# Recognizing a leucine-rich surface on a DUF5678 protein

A nonpolar surface bordered by charges poses two chemical problems. A partner must fit it closely enough to exclude water, and must do so without stranding charged groups at the margin. The DUF5678 domain-containing protein from a Chloroflexota bacterium presented such a site, with helical leucines and a phenylalanine lying among glutamates and arginines. The starting design was a 71-residue minibinder that laid two helices, joined by a loop, against it.

Target sequence: MAPIISKEEAEELLAPFGGLEAALEGLRAVEANRQYLEAHREELEQQYADEWIGMLNQRVVAHGTDPEQVRQAVVDAGGDPHSVFLEHLTTDEQVWLL

Starting binder: MEEEAAEEEEALAELLAELLAIFANALKQYYKMLNRFKNGGVSSESYREIYQELVELAEKIIELEEKLESQ

Structure prediction before any mutation:
């Protein structure tokens, strides 16, 4: 028997994201960071070769070789801990062949 | 008349709650996939499709909320 869930209970599932509107804004922010990365990927790969980057507001705010440290640095810079944007960059196709 | 409207309102409210739960769970899975992204953007097409579906679902939920409030 499936439980009947109230609207208030369903909204509690979104509380970590700040509610529906905030969740939607977060989704769009992540997509904006991804689009910026793709538009500037070659430049970023040259600058941050073989590192993780963390982005906030279409800017690299943290980078390093340990993704958990980069994630935390994004949060420390004001990023939402539930939707941190991280990307591992490489300048060599050899990484993809491993 | 009012009993039928109350039944319709309850049905809409149940649908809204279910869609919100689906959205919340899908959003959590989306961010889990994004945060475990190890190979750069090689599979970014899949994430774009999921992003678009999440946005569309959120917009439908907003429309349903407005319909429920108008009753």
């Amino acid at each position: 028997m499936a439980p009947i869930i109230s609207k208030e209970e369903a909204e509690e599932l979104l509380a970590p994201f700040g509610g529906l509107e905030a969740a939607l804004e977060g989704l769009r922010a992540v997509e904006a960071n991804r689009q910026y990365l793709e538009a500037h990927r070659e430049e970023l790969e040259q600058q941050y070769a073989d590192e993780w980057i963390g982005m906030l507001n279409q800017r690299v705010v943290a980078h390093g070789t340990d993704p958990e440290q980069v994630r935390q640095a994004v949060v420390d810079a004001g990023g939402d801990p539930h939707s941190v944007f991280l990307e591992h960059l490489t300048t060599d196709e050899q990484v993809w062949l491993l | 008349m009012e009993e039928e409207a109350a039944e319709e309102e309850e049905a809409l409210a149940e649908l809204l709650a279910e869609l919100l739960a689906i959205f919340a769970n899908a959003l959590k899975q989306y961010y889990k996939m994004l945060n475990r992204f190890k190979n750069g953007g090689v599979s970014s097409e899949s994430y774009r499709e999921i992003y678009q579906e999440l946005v569309e679902l959120a917009e439908k939920i907003i429309e349903l909320e407005e319909k429920l409030e108008s009753q």

All structures and changes in binding described here were computed, and none was measured. Each mutant was made from, and compared with, the best design so far, called the incumbent. Changes always refer to binder residues.

## The nonpolar face of the helices

L16->M + F23->E gave a large predicted loss. In the binder's first helix, L16 had rested against the target's K7, and F23 had nestled among the target's L14, L20, A23 and L27. The mutant had no reliable bound structure. A carboxylate in those oily surroundings seemed the likelier cause, although the changes were not separated.

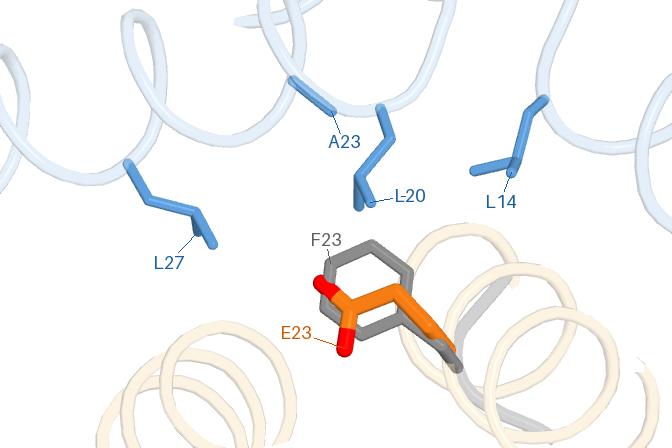
F23->E among the target's L14, L20, A23 and L27, with the old side chain gray, the new one orange and target residues blue. Throughout, dashed lines are the polar contacts of just the one model drawn; the description keeps to bonds found in a majority of the models.

G40->M + L54->W was also predicted to bind far worse. The binder's loop residue G40 had only grazed the target's H88, while L54, in its second helix, had lain against the target's L27. Tryptophan may have been too bulky there, but no dependable complex emerged to show it.

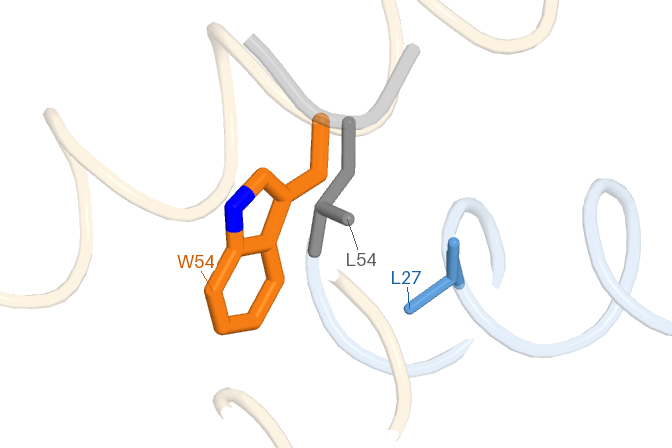
L54->W beside the target's L27.

The pair L27->A + N39->K was expected to hurt badly, and left the binding mode uncertain. The binder's L27 had touched the target's F17 and L27, whereas its loop residue N39 had no lasting partner. Trimming leucine to a methyl group plausibly opened a gap in the nonpolar contact.

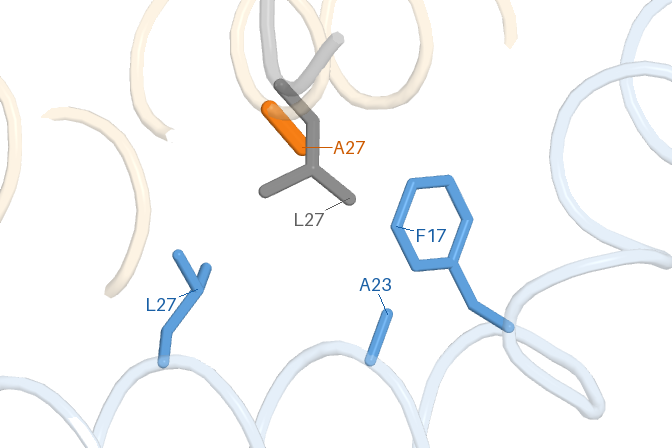
L27->A near the target's F17, A23 and L27.

## The loop and the helix flanks

N39->H alone was predicted to be neutral. Neither asparagine nor histidine held a steady contact with the target from this loop position, so the exchange apparently had little to disturb. The starting design remained the incumbent.

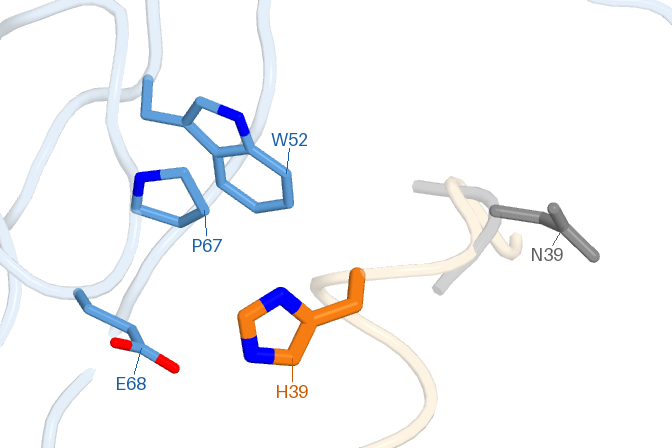
N39->H near the target's W52, P67 and E68, with the old binder overlaid on the new pose.

A large predicted loss followed L20->N + A24->Y. In the binder's first helix, L20 had covered the target's A10, and A24 had met the target's L13 and L14. The mutant could not be placed with confidence. Both changes brought polar groups toward hydrocarbon, and tyrosine added bulk, so either could have been responsible.

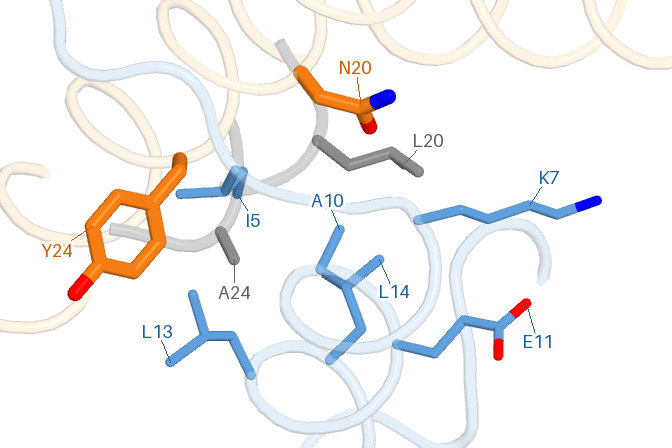
L20->N + A24->Y near the target's I5, A10, L13 and L14.

Y31->E + E63->S was predicted to be strongly deleterious, with no convincing bound arrangement. The binder's Y31 had leaned on the target's F17 and S83 from the first helix, while E63 in the second had made no regular contact. Replacing an aromatic face with a charge beside that phenylalanine was the more evident liability.

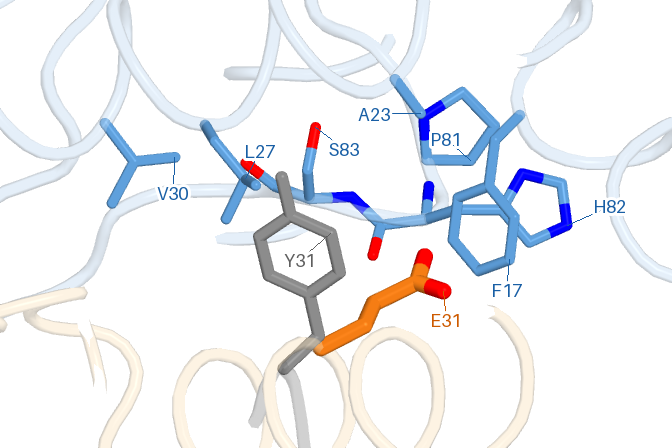
Y31->E near the target's F17, H82 and S83, with the mutant overlaid on the earlier pose.

With Y51->E + L54->V, predicted binding again fell sharply. Both of these second-helix residues had touched the target's L27, and Y51 had also reached the target's E31. The complex became uncertain, perhaps because glutamate approached a like charge while the shorter valine covered less of the target's leucine.

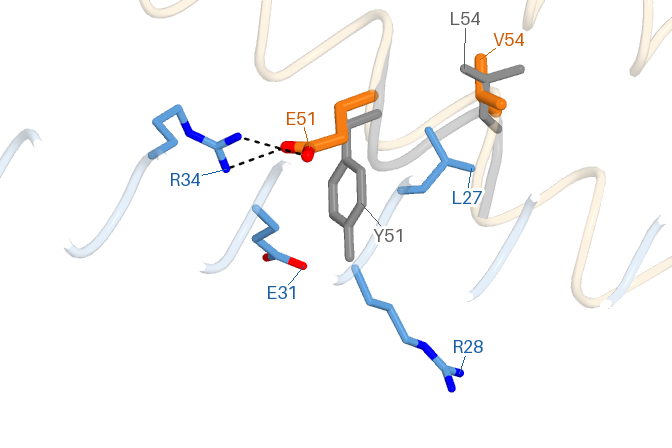
Y51->E + L54->V near the target's L27, R28, E31 and R34.

## The charged rim and the adjoining nonpolar patch

V42->I + R48->D left predicted binding about the same. The binder's loop position 42 lacked a steady contact before and after. On its second helix, R48 had lain against the target's like-charged R34. Aspartate turned this into a salt bridge but sat close to the target's E31. The binder's F23 also lost touch with the target's A23 and L27, and its V55 with the target's L24. These effects may have cancelled, and the incumbent stayed.

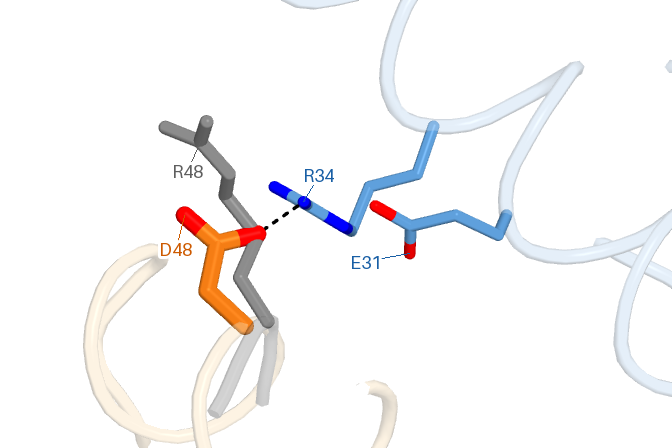
R48->D beside the target's E31 and R34.

The single change A24->I was expected to hurt severely. Where alanine had met the target's L13 and L14, isoleucine yielded no trustworthy complex. Nonpolar character was evidently not enough. Isoleucine branches right beside the backbone, and that shape may have fitted poorly.

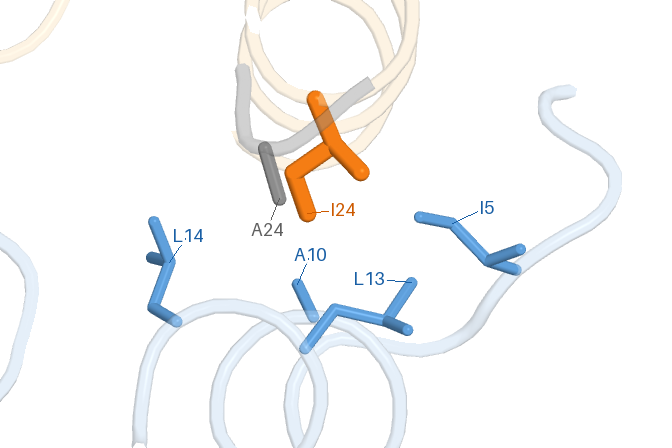
A24->I near the target's I5, A10, L13 and L14.

L27->Q + E59->L was predicted to bind much worse, and its placement was unresolved. It put a polar amide where the binder's leucine had met the target's F17 and L27. It also removed the carboxylate on the binder's second helix that had formed a salt bridge with the target's R28. Either could have been costly.

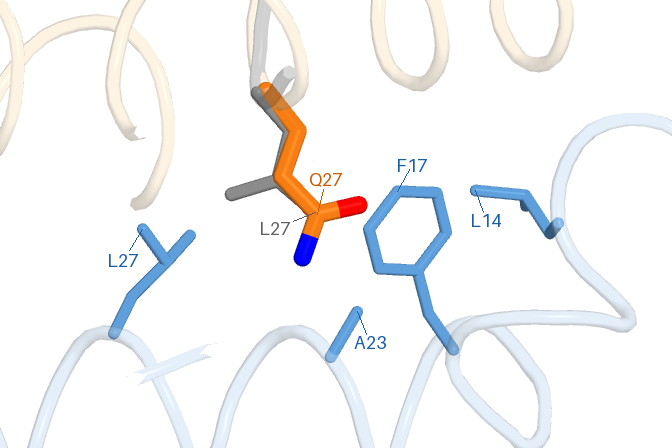
L27->Q near the target's L14, F17, A23 and L27.

For L27->S + R48->Y, the predicted loss was likewise large, with no reliable structure. Tyrosine removed the binder's positive charge next to the target's R34, but serine offered little surface to the target's F17 and L27. Every replacement of the binder's L27 had now accompanied a steep predicted loss. That suggested a need for a sizeable nonpolar side chain, though none had been tested alone.

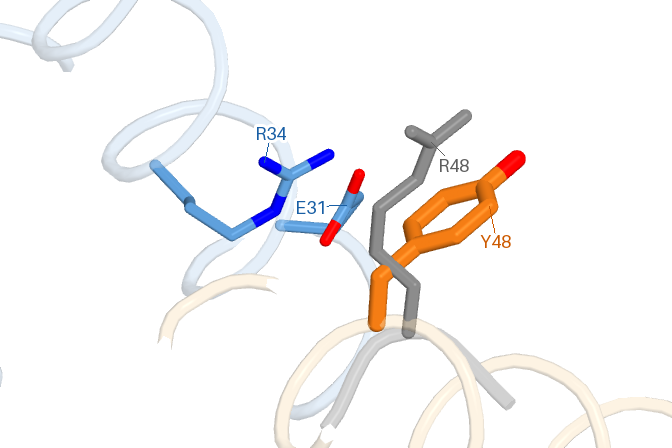
R48->Y beside the target's E31 and R34.

L20->W + Y31->E was predicted to be highly deleterious. Tryptophan may have crowded the target's A10, where the binder's leucine had sat, while glutamate again displaced the ring next to the target's F17. With the bound arrangement in doubt, their contributions could not be distinguished.

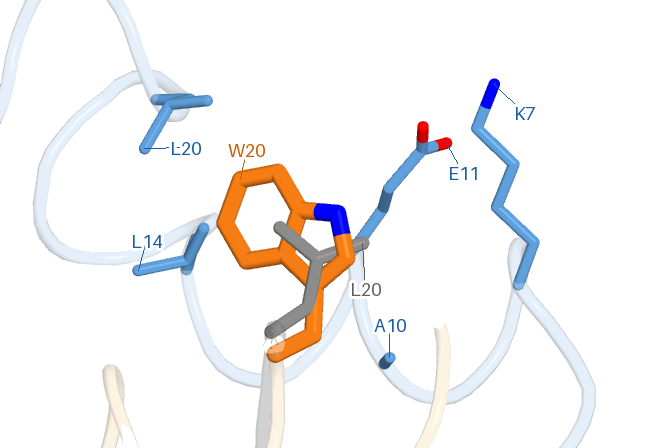
L20->W near the target's K7, A10, E11, L14 and L20, with the mutant overlaid on the earlier pose.

## Along the target from L13 to H88

A24->F gave a predicted gain and became the incumbent. Phenylalanine kept alanine's contacts with the target's L13 and L14 and extended to the target's F17. The binder's K28 lost contact with that ring, while its L68 picked up the target's K7.

The position therefore had room for a large side chain. A flat ring attached through a methylene probably reached space that isoleucine could not use. The earlier tyrosine mutant may have suffered from its hydroxyl or from the accompanying L20->N.

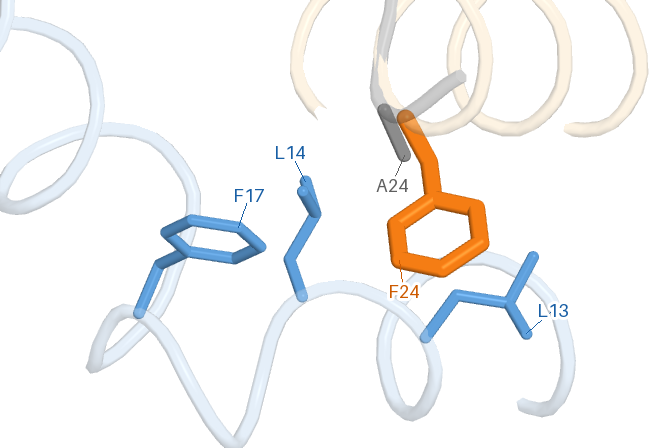
A24->F against the target's L13, L14 and F17.

A21->V + Y51->R was predicted to bind better still, and both changes were carried forward. On the binder's first helix, alanine had only skimmed the target's I5, A10 and L13, whereas valine settled against I5. On the second, tyrosine had touched the target's L27, R28 and E31, while arginine lay along L27 and V30, presumably using its hydrocarbon stem.

The binder also shifted. Its V55 gained the target's L27, while its A17 and F37 left the target's S6 and W52, respectively. Improved nonpolar fit was a reasonable reading, but neither change could be credited alone.

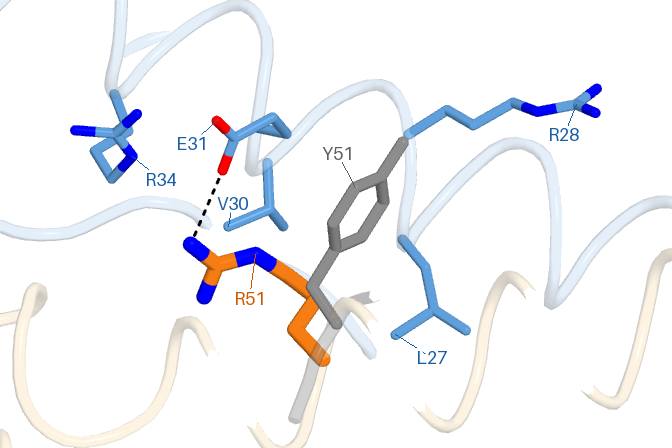
Y51->R near the target's L27, R28, V30, E31 and R34.

G40->E + G41->N was expected to help, and this mutant took over as incumbent. Neither glycine in the binder's loop had held a steady contact in the preceding design. Glutamate only brushed the target's W52 and L86, but asparagine lay against the target's E87 and hydrogen-bonded to it and to the backbone of the target's H88. An amide, being both donor and acceptor, suits the polar groups of a strand. The contacts pointed to asparagine, although it was not tested separately.

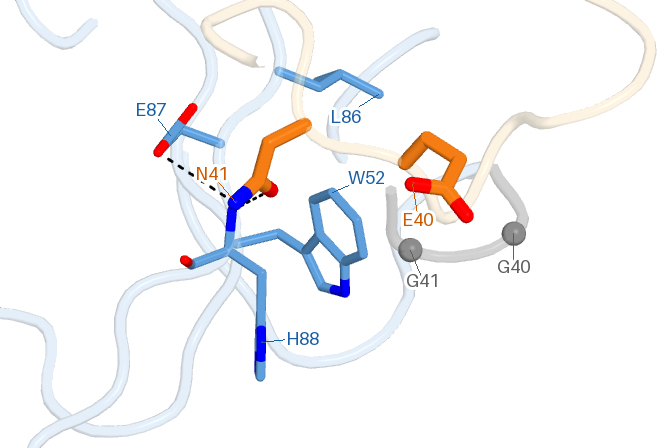
G40->E + G41->N near the target's W52, L86, E87 and H88, with the old binder overlaid on the new pose.

## Around the target's E68, F17 and L20

K38->R + I62->E brought a large predicted loss and no credible complex. The binder's loop residue K38 had formed a salt bridge with the target's E68, and I62 on its second helix had covered the target's L20. Since arginine retained the positive charge, placing glutamate against leucine was the more probable fault.

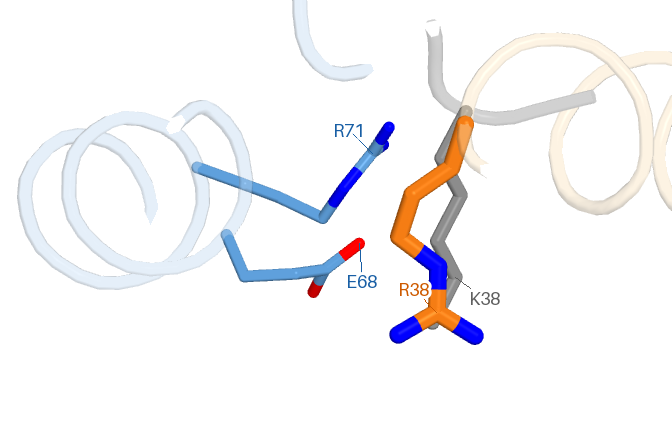
K38->R near the target's E68 and R71, with the mutant overlaid on the earlier pose.

Y31->D + Q52->L was predicted to bind worse. Aspartate still touched the target's F17 but lost tyrosine's contacts with the target's H82 and S83. On the binder's second helix, leucine reached the target's E31, where glutamine had had no steady partner. That addition apparently failed to offset the lost ring, consistent with both earlier mutants carrying an acid at binder position 31.

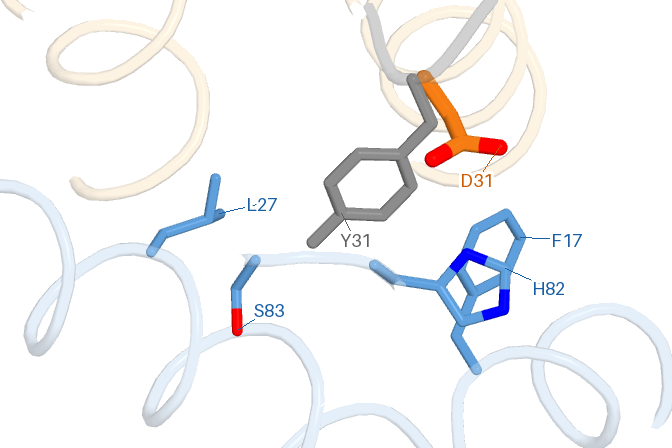
Y31->D near the target's F17, L27, H82 and S83.

F23->M + K38->L was expected to hurt greatly, and no dependable structure resulted. Methionine, though nonpolar, may have filled the space among the target's L14, L20 and A23 less well than a rigid ring. Leucine, meanwhile, could not keep the salt bridge to the target's E68. The two effects remained entangled.

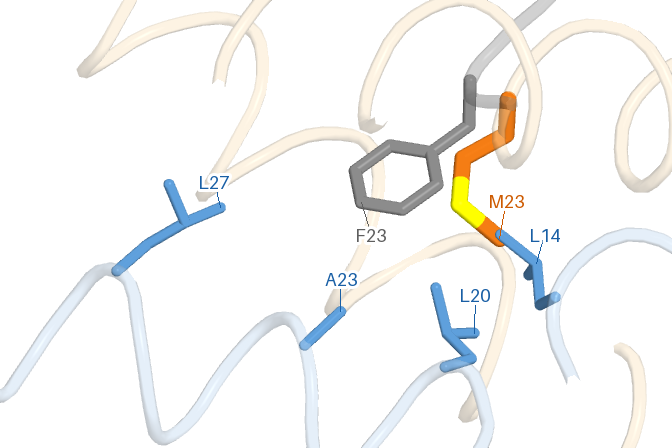
F23->M among the target's L14, L20, A23 and L27, with the mutant overlaid on the earlier pose.

## What the site asked of a binder

The best design combined A21->V + A24->F + G40->E + G41->N + Y51->R. It was predicted to bind far better than the starting design, and its interface was modelled with confidence.

Final binder: MEEEAAEEEEALAELLAELLVIFFNALKQYYKMLNRFKNENVSSESYREIRQELVELAEKIIELEEKLESQ

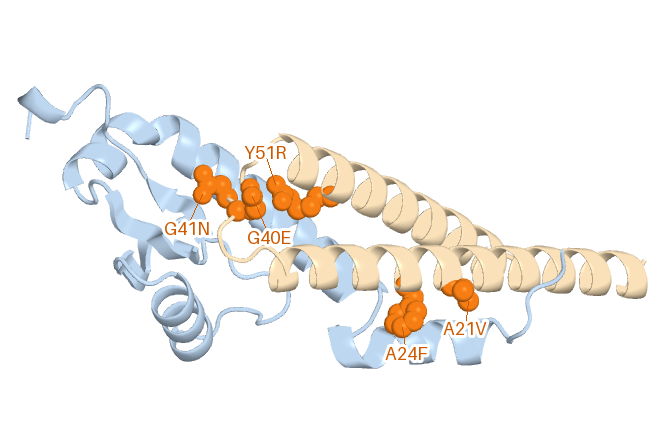
The final complex, with the target pale blue, the binder pale orange and side chains that differ from the start as orange spheres.

The predictions favored a close-fitting nonpolar center. The binder's aromatic F23, F24 and Y31, together with its L27, covered the target's L13, L14, F17 and L20, while its L20 and V21 met the target's A10 and I5. On the second helix, aliphatic side chains at 54, 55, 58, 61 and 62 lined the target's L20, L24 and L27. Phenylalanine at binder position 24 was the only change with a predicted gain on its own.

At the margins, the favored design matched polar partners. Its K38 and E59 formed salt bridges with the target's E68 and R28, and its R51 reached the target's L27 and V30. In the binder's loop, N41 and S43 hydrogen-bonded to the target's E87, and the backbone of V42 paired with that of the target's L86.

The predictions disfavored isoleucine at binder position 24. With less certainty, because the changes came in pairs, they also disfavored acids at 23, 31, 51 or 62, small or polar residues at 27, and either replacement tried at 20 or 54. Reversing the charge at binder position 48, tried together with V42->I, offered no predicted advantage between the target's opposite charges at E31 and R34.